Researcher: The target is phosphohistidine phosphatase from Geoalkalibacter.

Its sequence is: MQLFLVRHAKAVERSFDIPEENRYLTPEGRERFRSAAASLRKKGMAPEVIVSSPLVRAVQTAEILADALSFKGLLPVDELLAPGFSLAQLRKLLARHPGVNSLACVGHEPDLGEIGGALLKVSEAFSLSKGGVLALEWEPQAEEQGARFLWLLAKGEFYTDPATLTSH

The starting design, an 88-residue minibinder, is: MSEEEKKFFELFEVLRVILKELEELLKNGEGMPKRRRKAKLFMLTEDLEDVVKKLKEFPEMPGFEEVKELIEFSEELIEELKEEIKRQ

Backbone model:
């Protein structure tokens, strides 16, 4: 299956007046992600399902992604993608979407970087940039475990060499 | 007040919010799930690093000397928190 790990775009700064879960995207964050996302369709990103963290900034990012991909499916929110998301919870999330061959997950760091690193068997710490996308080919039922790196979108640029994972 | 002065004061307020949330997490976060605590710690550390970087772009700002010690404290704290996150 293809798995796309998407970190939400840049959100407004923390303040005493805004609950953390309600922090929304900045105008810059929206525009930068919209611009970067315009190339995802040409890169072959075509998820059958887009699932988002319930946090406002993740949902907003997922809507921009859906528009950029001309996505017409359902865009459910799942509490599993909230901060603290794990590889074990990713397996639970997949069980909620049986028969899906391509899935996009919109969530948070450090969770997505840790999952991506574990699946790619990278020994160094890996973190997605805001608005970044990690694309993987993964067989969740295989005992060997180990996804294949397809590409990384980071700061508006695409990378296809796995060595770039340790420099972002 | 100039736009630069407004920006500097807003960044300083953000710094105060982050440090307060870190204090609360470090003092009172033992009861939350470990993975959630790690995620919050990471988010706050990343935001602290960003705001400190931005504040340092205004070394000529009236009032910069008042925040300089807090910036230096924050830089030391960032390094300690990064090591803690790495150990988890």
């Amino acid at each position: 299956m293809q798995l796309f790990l998407v970190r939400h775009a840049k959100a407004v700064e923390r303040s005493f007046d805004i609950p953390e879960e309600n922090r929304y995207l900045t105008p810059e964050g929206r525009e930068r992600f919209r611009s970067a996302a315009a190339s995802l369709r040409k890169k072959g990103m075509a998820p059958e399902v887009i699932v988002s963290s319930p946090l406002v900034r993740a949902v907003q990012t997922a809507e921009i992604l859906a528009d950029a991909l001309s996505f017409k499916g359902l865009l459910p929110v799942d509490e599993l993608l909230a901060p603290g998301f794990s590889l074990a919870q990713l397996r639970k999330l997949l069980a909620r979407h049986p028969g899906v061959n391509s899935l996009a997950c919109v969530g948070h760091e450090p969770d997505l970087g840790e999952i991506g690193g574990a699946l790619l068997k990278v020994s160094e710490a890996f973190s997605l940039s805001k608005g970044g996308v990690l694309a993987l080919e993964w067989e969740p039922q295989a005992e060997e475990q180990g996804a294949r790196f397809l590409w990384l979108l980071a700061k508006g640029e695409f990378y296809t060499d796995p060595a770039t994972l340790t420099s972002h | 007040m100039s736009e630069e002065e407004k920006k500097f004061f807003e960044l300083f307020e953000v710094l105060r919010v982050i440090l307060k949330e870190l204090e609360e997490l470090l003092k009172n976060g033992e009861g939350m799930p470990k993975r959630r605590r790690k995620a919050k710690l990471f988010m706050l550390t990343e935001d602290l690093e960003d705001v400190v970087k931005k504040l340092k772009e205004f070394p000529e700002m009236p009032g910069f000397e008042e925040v300089k010690e807090l910036i230096e404290f924050s830089e030391e704290l960032i390094e300690e928190l990064k090591e803690e996150i790495k150990r988890q």

Where does it sit on the target?

Modeller: Binder helices 1 and 2 lie against a site made largely of loops. Helix 1 follows target E13 to F16, while helix 2 reaches target R7, R14, the loop around P83 and the stretch from H108 to E114. All structures and binding effects discussed here are computed, and none is measured. Each mutant is compared with its parent, the best design up to that point.

Researcher: What does K38Q do?

Modeller: It gives a much poorer predicted binder. In the parent, this helix 2 lysine forms a salt bridge with target E114. Glutamine is polar but uncharged, and the mutant cannot be placed reliably on the target. Losing the charge pair is a likely cause, and K38 stays.

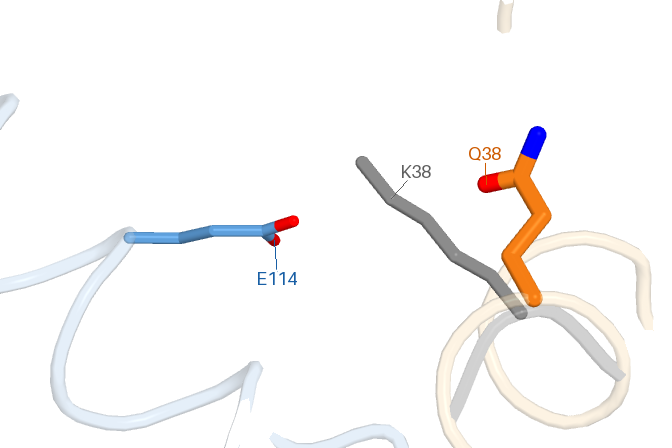
K38Q is laid onto the parent's pose beside target E114, with the old side chain gray, the new one orange and target residues blue. Dashes in these pictures mark polar contacts in a single prediction; the discussion ignores those that don't recur across predictions.

Researcher: What about E21W, A39M and E46Y together?

Modeller: That mutant is a far poorer predicted binder, with no dependable pose. In the parent, E21 on helix 1 pairs with target R14, while on helix 2 E46 pairs with target R7 and A39 rests against target P83. The mutations remove both acids and add bulk beside the proline. Any of these could hurt, and none is kept.

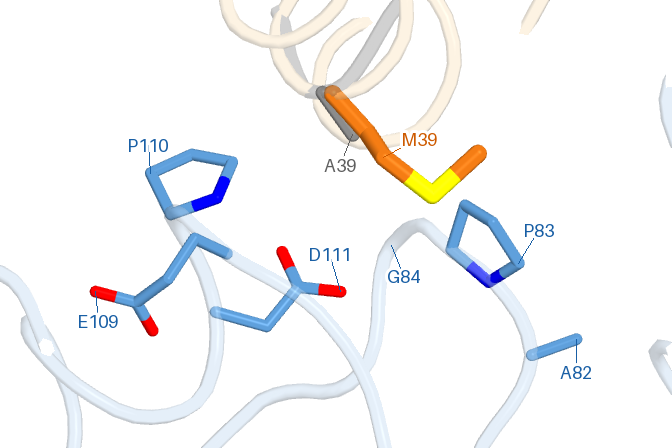
A39M is overlaid on the parent's pose among target A82, P83, G84, E109, P110 and D111.

Researcher: And V14H, V17F and E46Y?

Modeller: This too is a much poorer predicted binder, and it is dropped. On the parent's helix 1, V14 touches target E13, and V17 lies against target R14, S15 and F16. Larger rings may crowd that loop, and tyrosine gives up the salt bridge to target R7, but the mutant's placement is too uncertain to show which matters.

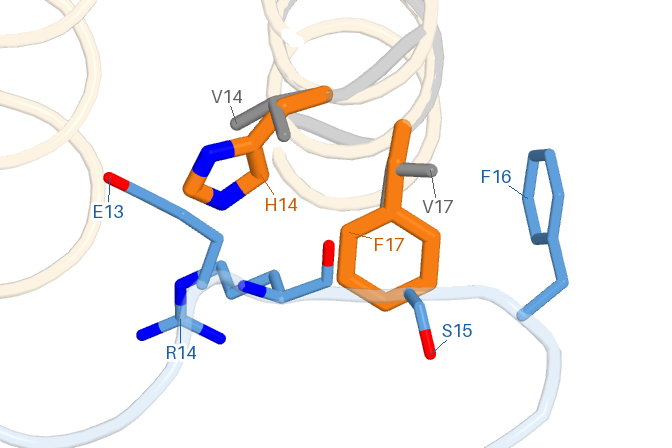
V17F and V14H are superimposed on the parent's pose along target E13, R14, S15 and F16.

Researcher: How does F42W fare?

Modeller: It makes a better predicted binder and becomes the parent. Both phenylalanine and tryptophan at this helix 2 position sit against target E109 and P110. Since the partners are unchanged, the gain plausibly comes from the larger indole covering more of the proline ring and the glutamate's nonpolar stem.

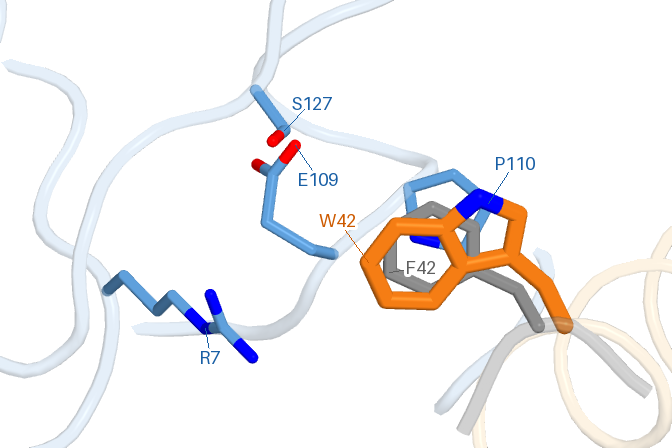
F42W is shown with target R7, E109, P110 and S127.

Researcher: What happens with R35M, K38Y and E46Q?

Modeller: The result is a far poorer predicted binder. The parent's R35, on helix 2, hydrogen-bonds to the backbone of target G84 and F85 and leans on G84 and S86. All three original side chains also form salt bridges, R35 and K38 with target E114 and E46 with target R7. The mutant sits differently: M35 grazes target P54, V56 and V59, Y38 brushes target N22 and V56, and Q46 meets target Y24 and hydrogen-bonds to target R30. The lost charges probably helped orient the helix, and the parent stands.

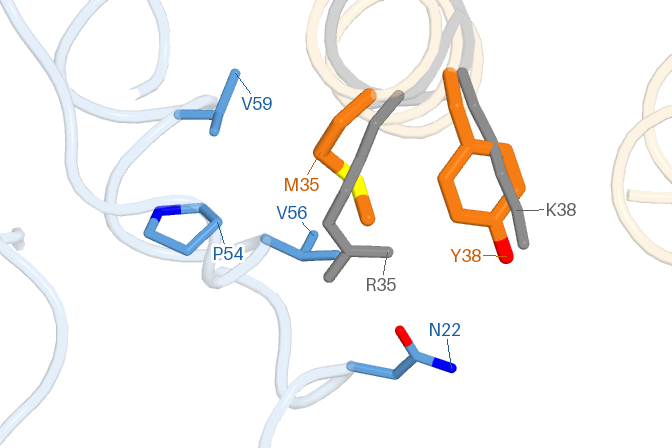
R35M and K38Y appear near target N22, P54, V56 and V59, with the parent laid onto the mutant's pose.

Researcher: What about V14K with R35S?

Modeller: It is a much poorer predicted binder, without a trustworthy pose, so neither mutation is kept. Serine is probably too short to replace arginine's bonds to the target's G84 loop, and it has no charge for target E114. Lysine also replaces the valine against target E13, so the blame cannot be assigned.

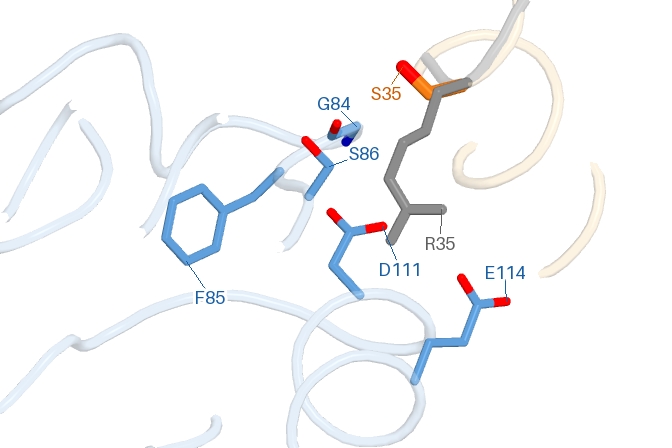
R35S is set onto the parent's pose with target G84, F85, S86, D111 and E114.

Researcher: And A39V with D50H?

Modeller: That pair yields a poorer predicted binder and is set aside. The parent's D50, on helix 2, lies near the like-charged target E13, so removing the acid might seem helpful. But the binder shifts: H50 meets target P27, E28 and E31, hydrogen-bonding to E31, while V39 has no stable partner. Branched valine may fit badly where alanine met target P83, though its effect is not isolated.

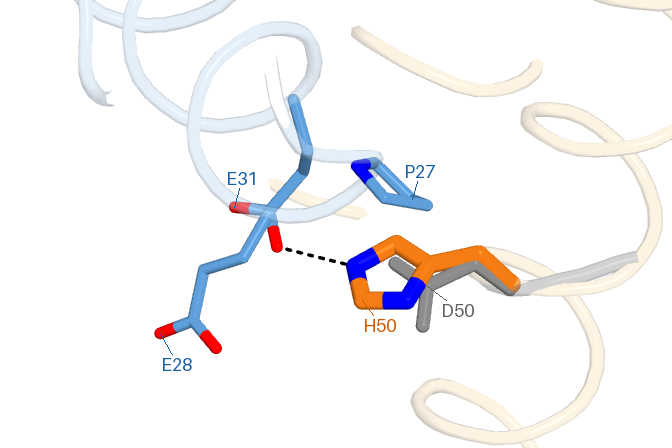
D50H is drawn with target P27, E28 and E31, with the parent laid onto the mutant's pose.

Researcher: What do E21R and R35L do?

Modeller: They produce a poorer predicted binder, again in a different pose. Binder residue 21 trades its salt bridge with target R14 for one with target D67, and residue 35 leaves the target's G84 loop and E114 for P54. Repulsion from target R14 and leucine's lack of polar groups could both contribute. The parent is unchanged.

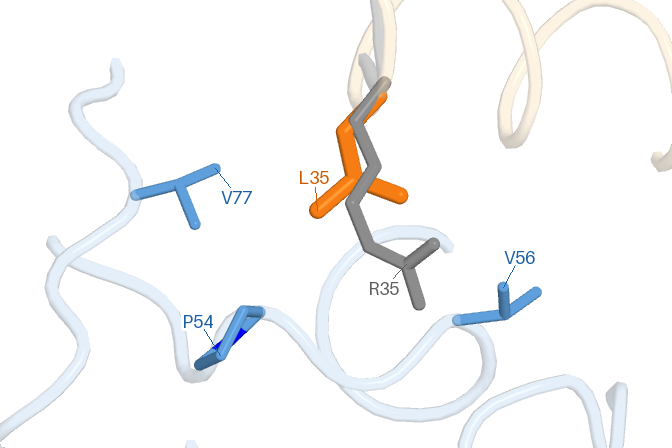
R35L is shown near target P54, V56 and V77, with the parent overlaid on the mutant's pose.

Researcher: How about E21Q and M43Q?

Modeller: This mutant is a better predicted binder, and both mutations carry forward. Binder Q21 holds target R14 through a hydrogen bond in place of the salt bridge. On helix 2, M43 lay against target P83, whereas Q43 hydrogen-bonds to the backbone of target E109. Binder W42 also gains contact with target S127. An amide may suit the exposed backbone better than methionine, but the credit belongs to the pair.

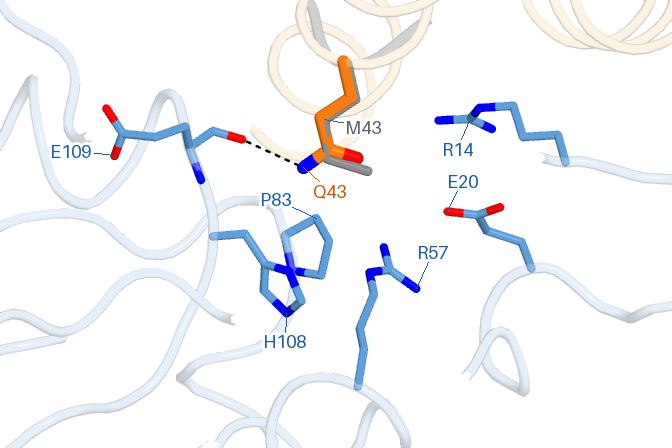
M43Q is shown among target R14, E20, R57, P83, H108 and E109.

Researcher: What does Q88M do?

Modeller: It leaves an about equally good predicted binder. Neither residue at the binder's C-terminus makes a lasting target contact, and the parent is retained.

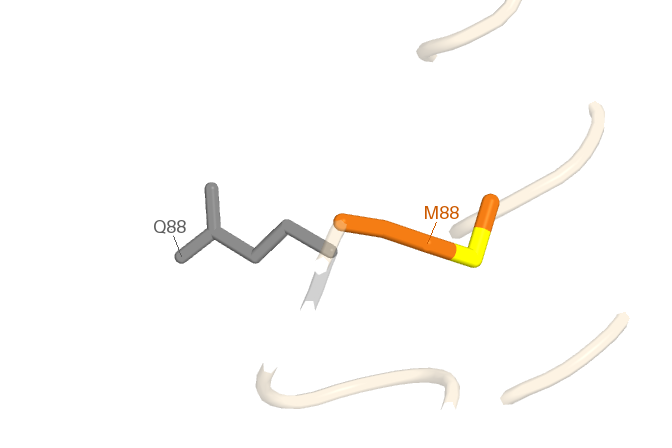
Q88M is shown with no target residue close enough to draw.

Researcher: And W42Y with Q43L?

Modeller: Together they make a far poorer predicted binder. Tyrosine keeps target P110 but loses tryptophan's contacts with target E109 and S127. Leucine touches target E109, but its side chain cannot make the hydrogen bond. Binder K54 is no longer near the like-charged target K10, which evidently does not compensate. Reduced ring coverage and the missing bond may both matter, and W42 and Q43 stay.

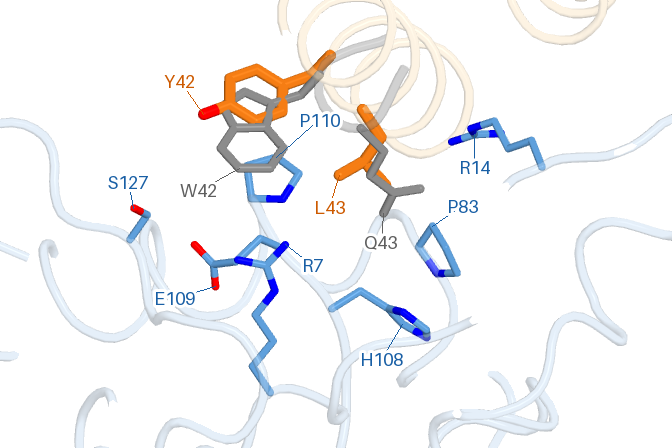
W42Y and Q43L appear with target R7, R14, P83, H108, E109, P110 and S127.

Researcher: What about K20R and Q21K?

Modeller: The mutant is a poorer predicted binder and is not kept. On helix 1, R20 rests on target F16 as lysine did, but K21 only skims target R14 and S15, losing glutamine's hydrogen bond. A positive charge beside that arginine is a plausible cost, even though binder R35 regains its links to the target's F85 backbone and E114.

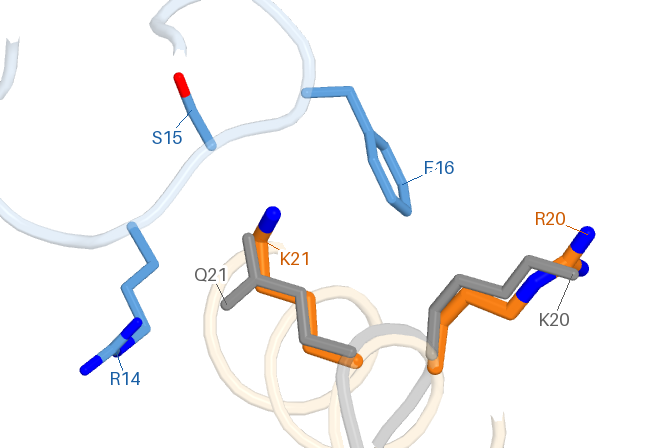
Q21K and K20R are shown beside target R14, S15 and F16.

Researcher: How do E4R, E79K and E84I fare?

Modeller: They give a comparable predicted binder, so the parent remains. Binder position 4 is on helix 1, and positions 79 and 84 are on helix 3. None steadily touches the target before or after, which may explain why so much charge can change with little effect.

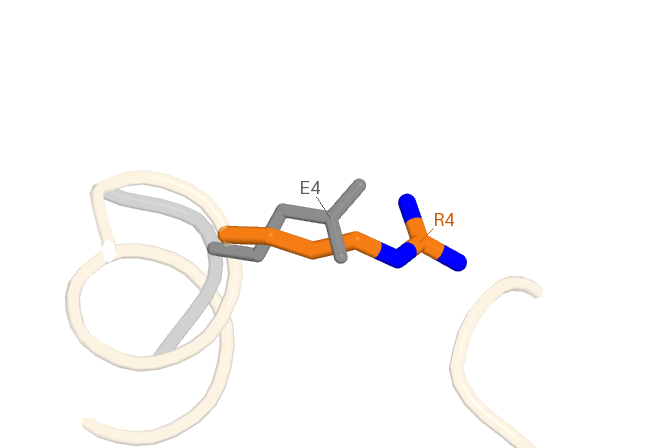
E4R is shown with no target residue within drawing range.

Researcher: And L44Y?

Modeller: As a predicted binder it is about level with the parent, which keeps L44. Both residues, on helix 2, lie against target R14. Tyrosine adds a hydrogen bond to that arginine, but binder Q21 loses its own, so the two changes may cancel.

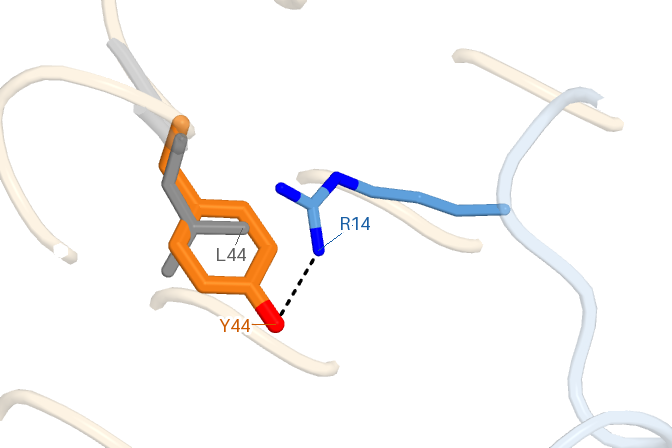
L44Y is drawn next to target R14.

Researcher: What happens with V14A, K40L and Q88M?

Modeller: They give a better predicted binder, and all three enter the parent. On helix 2, K40 had no stable partner, whereas L40 settles against target P83, a good nonpolar match. A14 only grazes target E13 and R14, where valine sat against E13. Elsewhere on helix 1, binder E10 now meets target E13, and binder E13 touches target S15 and hydrogen-bonds to the backbone of target F16, while binder K20 leaves F16. Alanine may let the helix settle differently. Q88M did little alone, so the other two are the likelier contributors, but they cannot be separated.

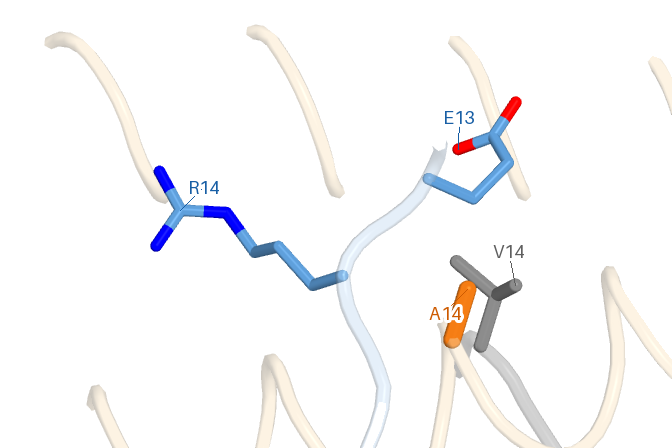
V14A is shown with target E13 and R14.

Researcher: What does R16N do?

Modeller: It is neither a clearly better nor a clearly poorer predicted binder, and R16 stays. Either side chain at this helix 1 position rests against target F16, suggesting that the contact does not need a charge.

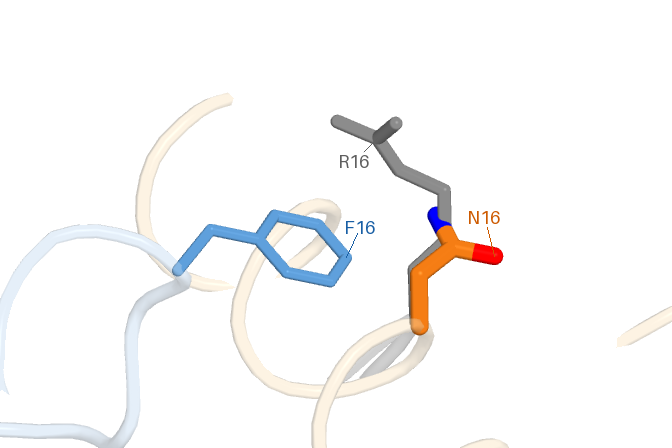
R16N is shown beside target F16.

Researcher: How about E13K, R36V and D47K?

Modeller: That combination is a much poorer predicted binder, with no reliable placement, and is discarded. In the parent, binder E13 holds target S15 and F16 despite lying near the acidic target D17. On helix 2, R36 brushes target A82, P83 and G84, and D47 forms a salt bridge with target R14. Facing that arginine with lysine is a natural suspect, though all three mutations could contribute.

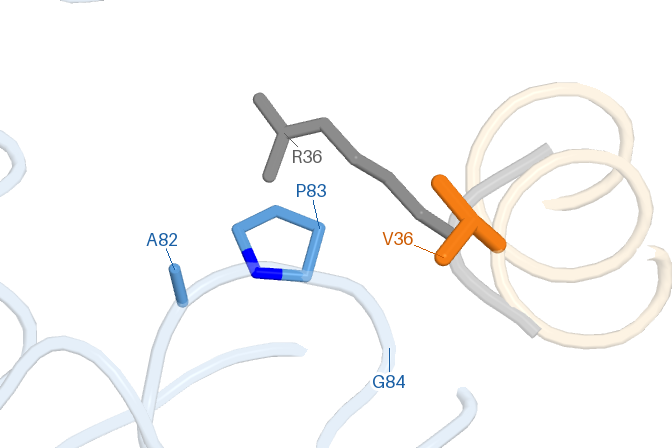
R36V is laid onto the parent's pose near target A82, P83 and G84.

Researcher: And R36G?

Modeller: It is a poorer predicted binder, so R36 is retained. Arginine only lightly touches target A82, P83 and G84, and glycine still grazes the latter two, so the contacts explain little. Glycine's flexibility may destabilize helix 2.

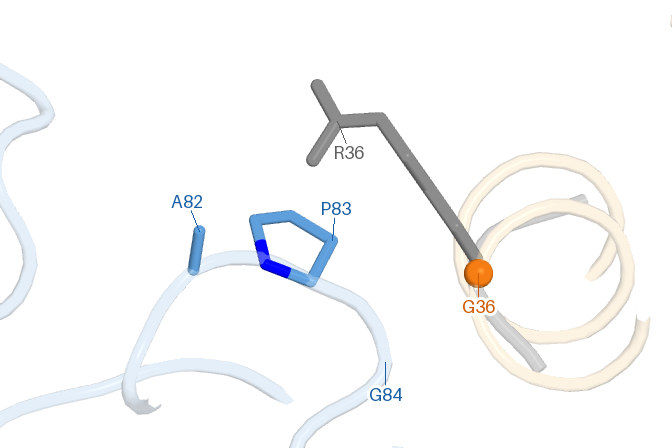
R36G is shown with target A82, P83 and G84.

Researcher: Which design is best overall?

Modeller: The one carrying V14A, E21Q, K40L, F42W, M43Q and Q88M. It is a far better predicted binder than the starting design, with a confidently modelled interface.

Its sequence is: MSEEEKKFFELFEALRVILKQLEELLKNGEGMPKRRRKALLWQLTEDLEDVVKKLKEFPEMPGFEEVKELIEFSEELIEELKEEIKRM

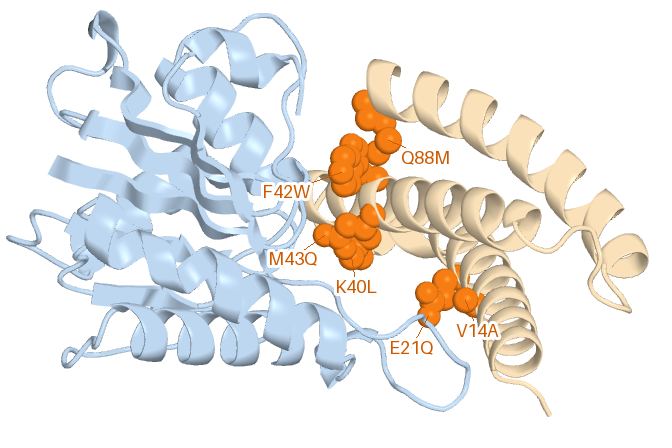
The whole final complex shows the target in pale blue and the binder in pale orange, with side chains that differ from the start as orange spheres.

Researcher: What does this target want from a binder?

Modeller: On helix 2, the predictions favor a broad aromatic at 42 against target E109, P110 and S127; tryptophan there is the only gain traced to a single mutation. The best design adds an amide at 43 for the target's E109 backbone, with small A39 and nonpolar L40 against target P83. Arginine at 35 reaches the target's G84 loop, and acids at 46 and 47 face target R7 and R14, although these three were changed only in combinations. Lysine is favored over glutamine at 38, even though its starting salt bridge is absent from the final interface.

On helix 1, the predictions favor following target E13 to F16 with binder E10, E13, A14, R16 and V17, while binder I18, Q21 and helix 2's L44 surround target R14. They argue against placing positive charges opposite that arginine, stripping several charged contacts at once, loading binder positions 14, 17 or 39 with bulk alongside other changes, and putting glycine at 36. Mutations away from the interface bring little predicted benefit.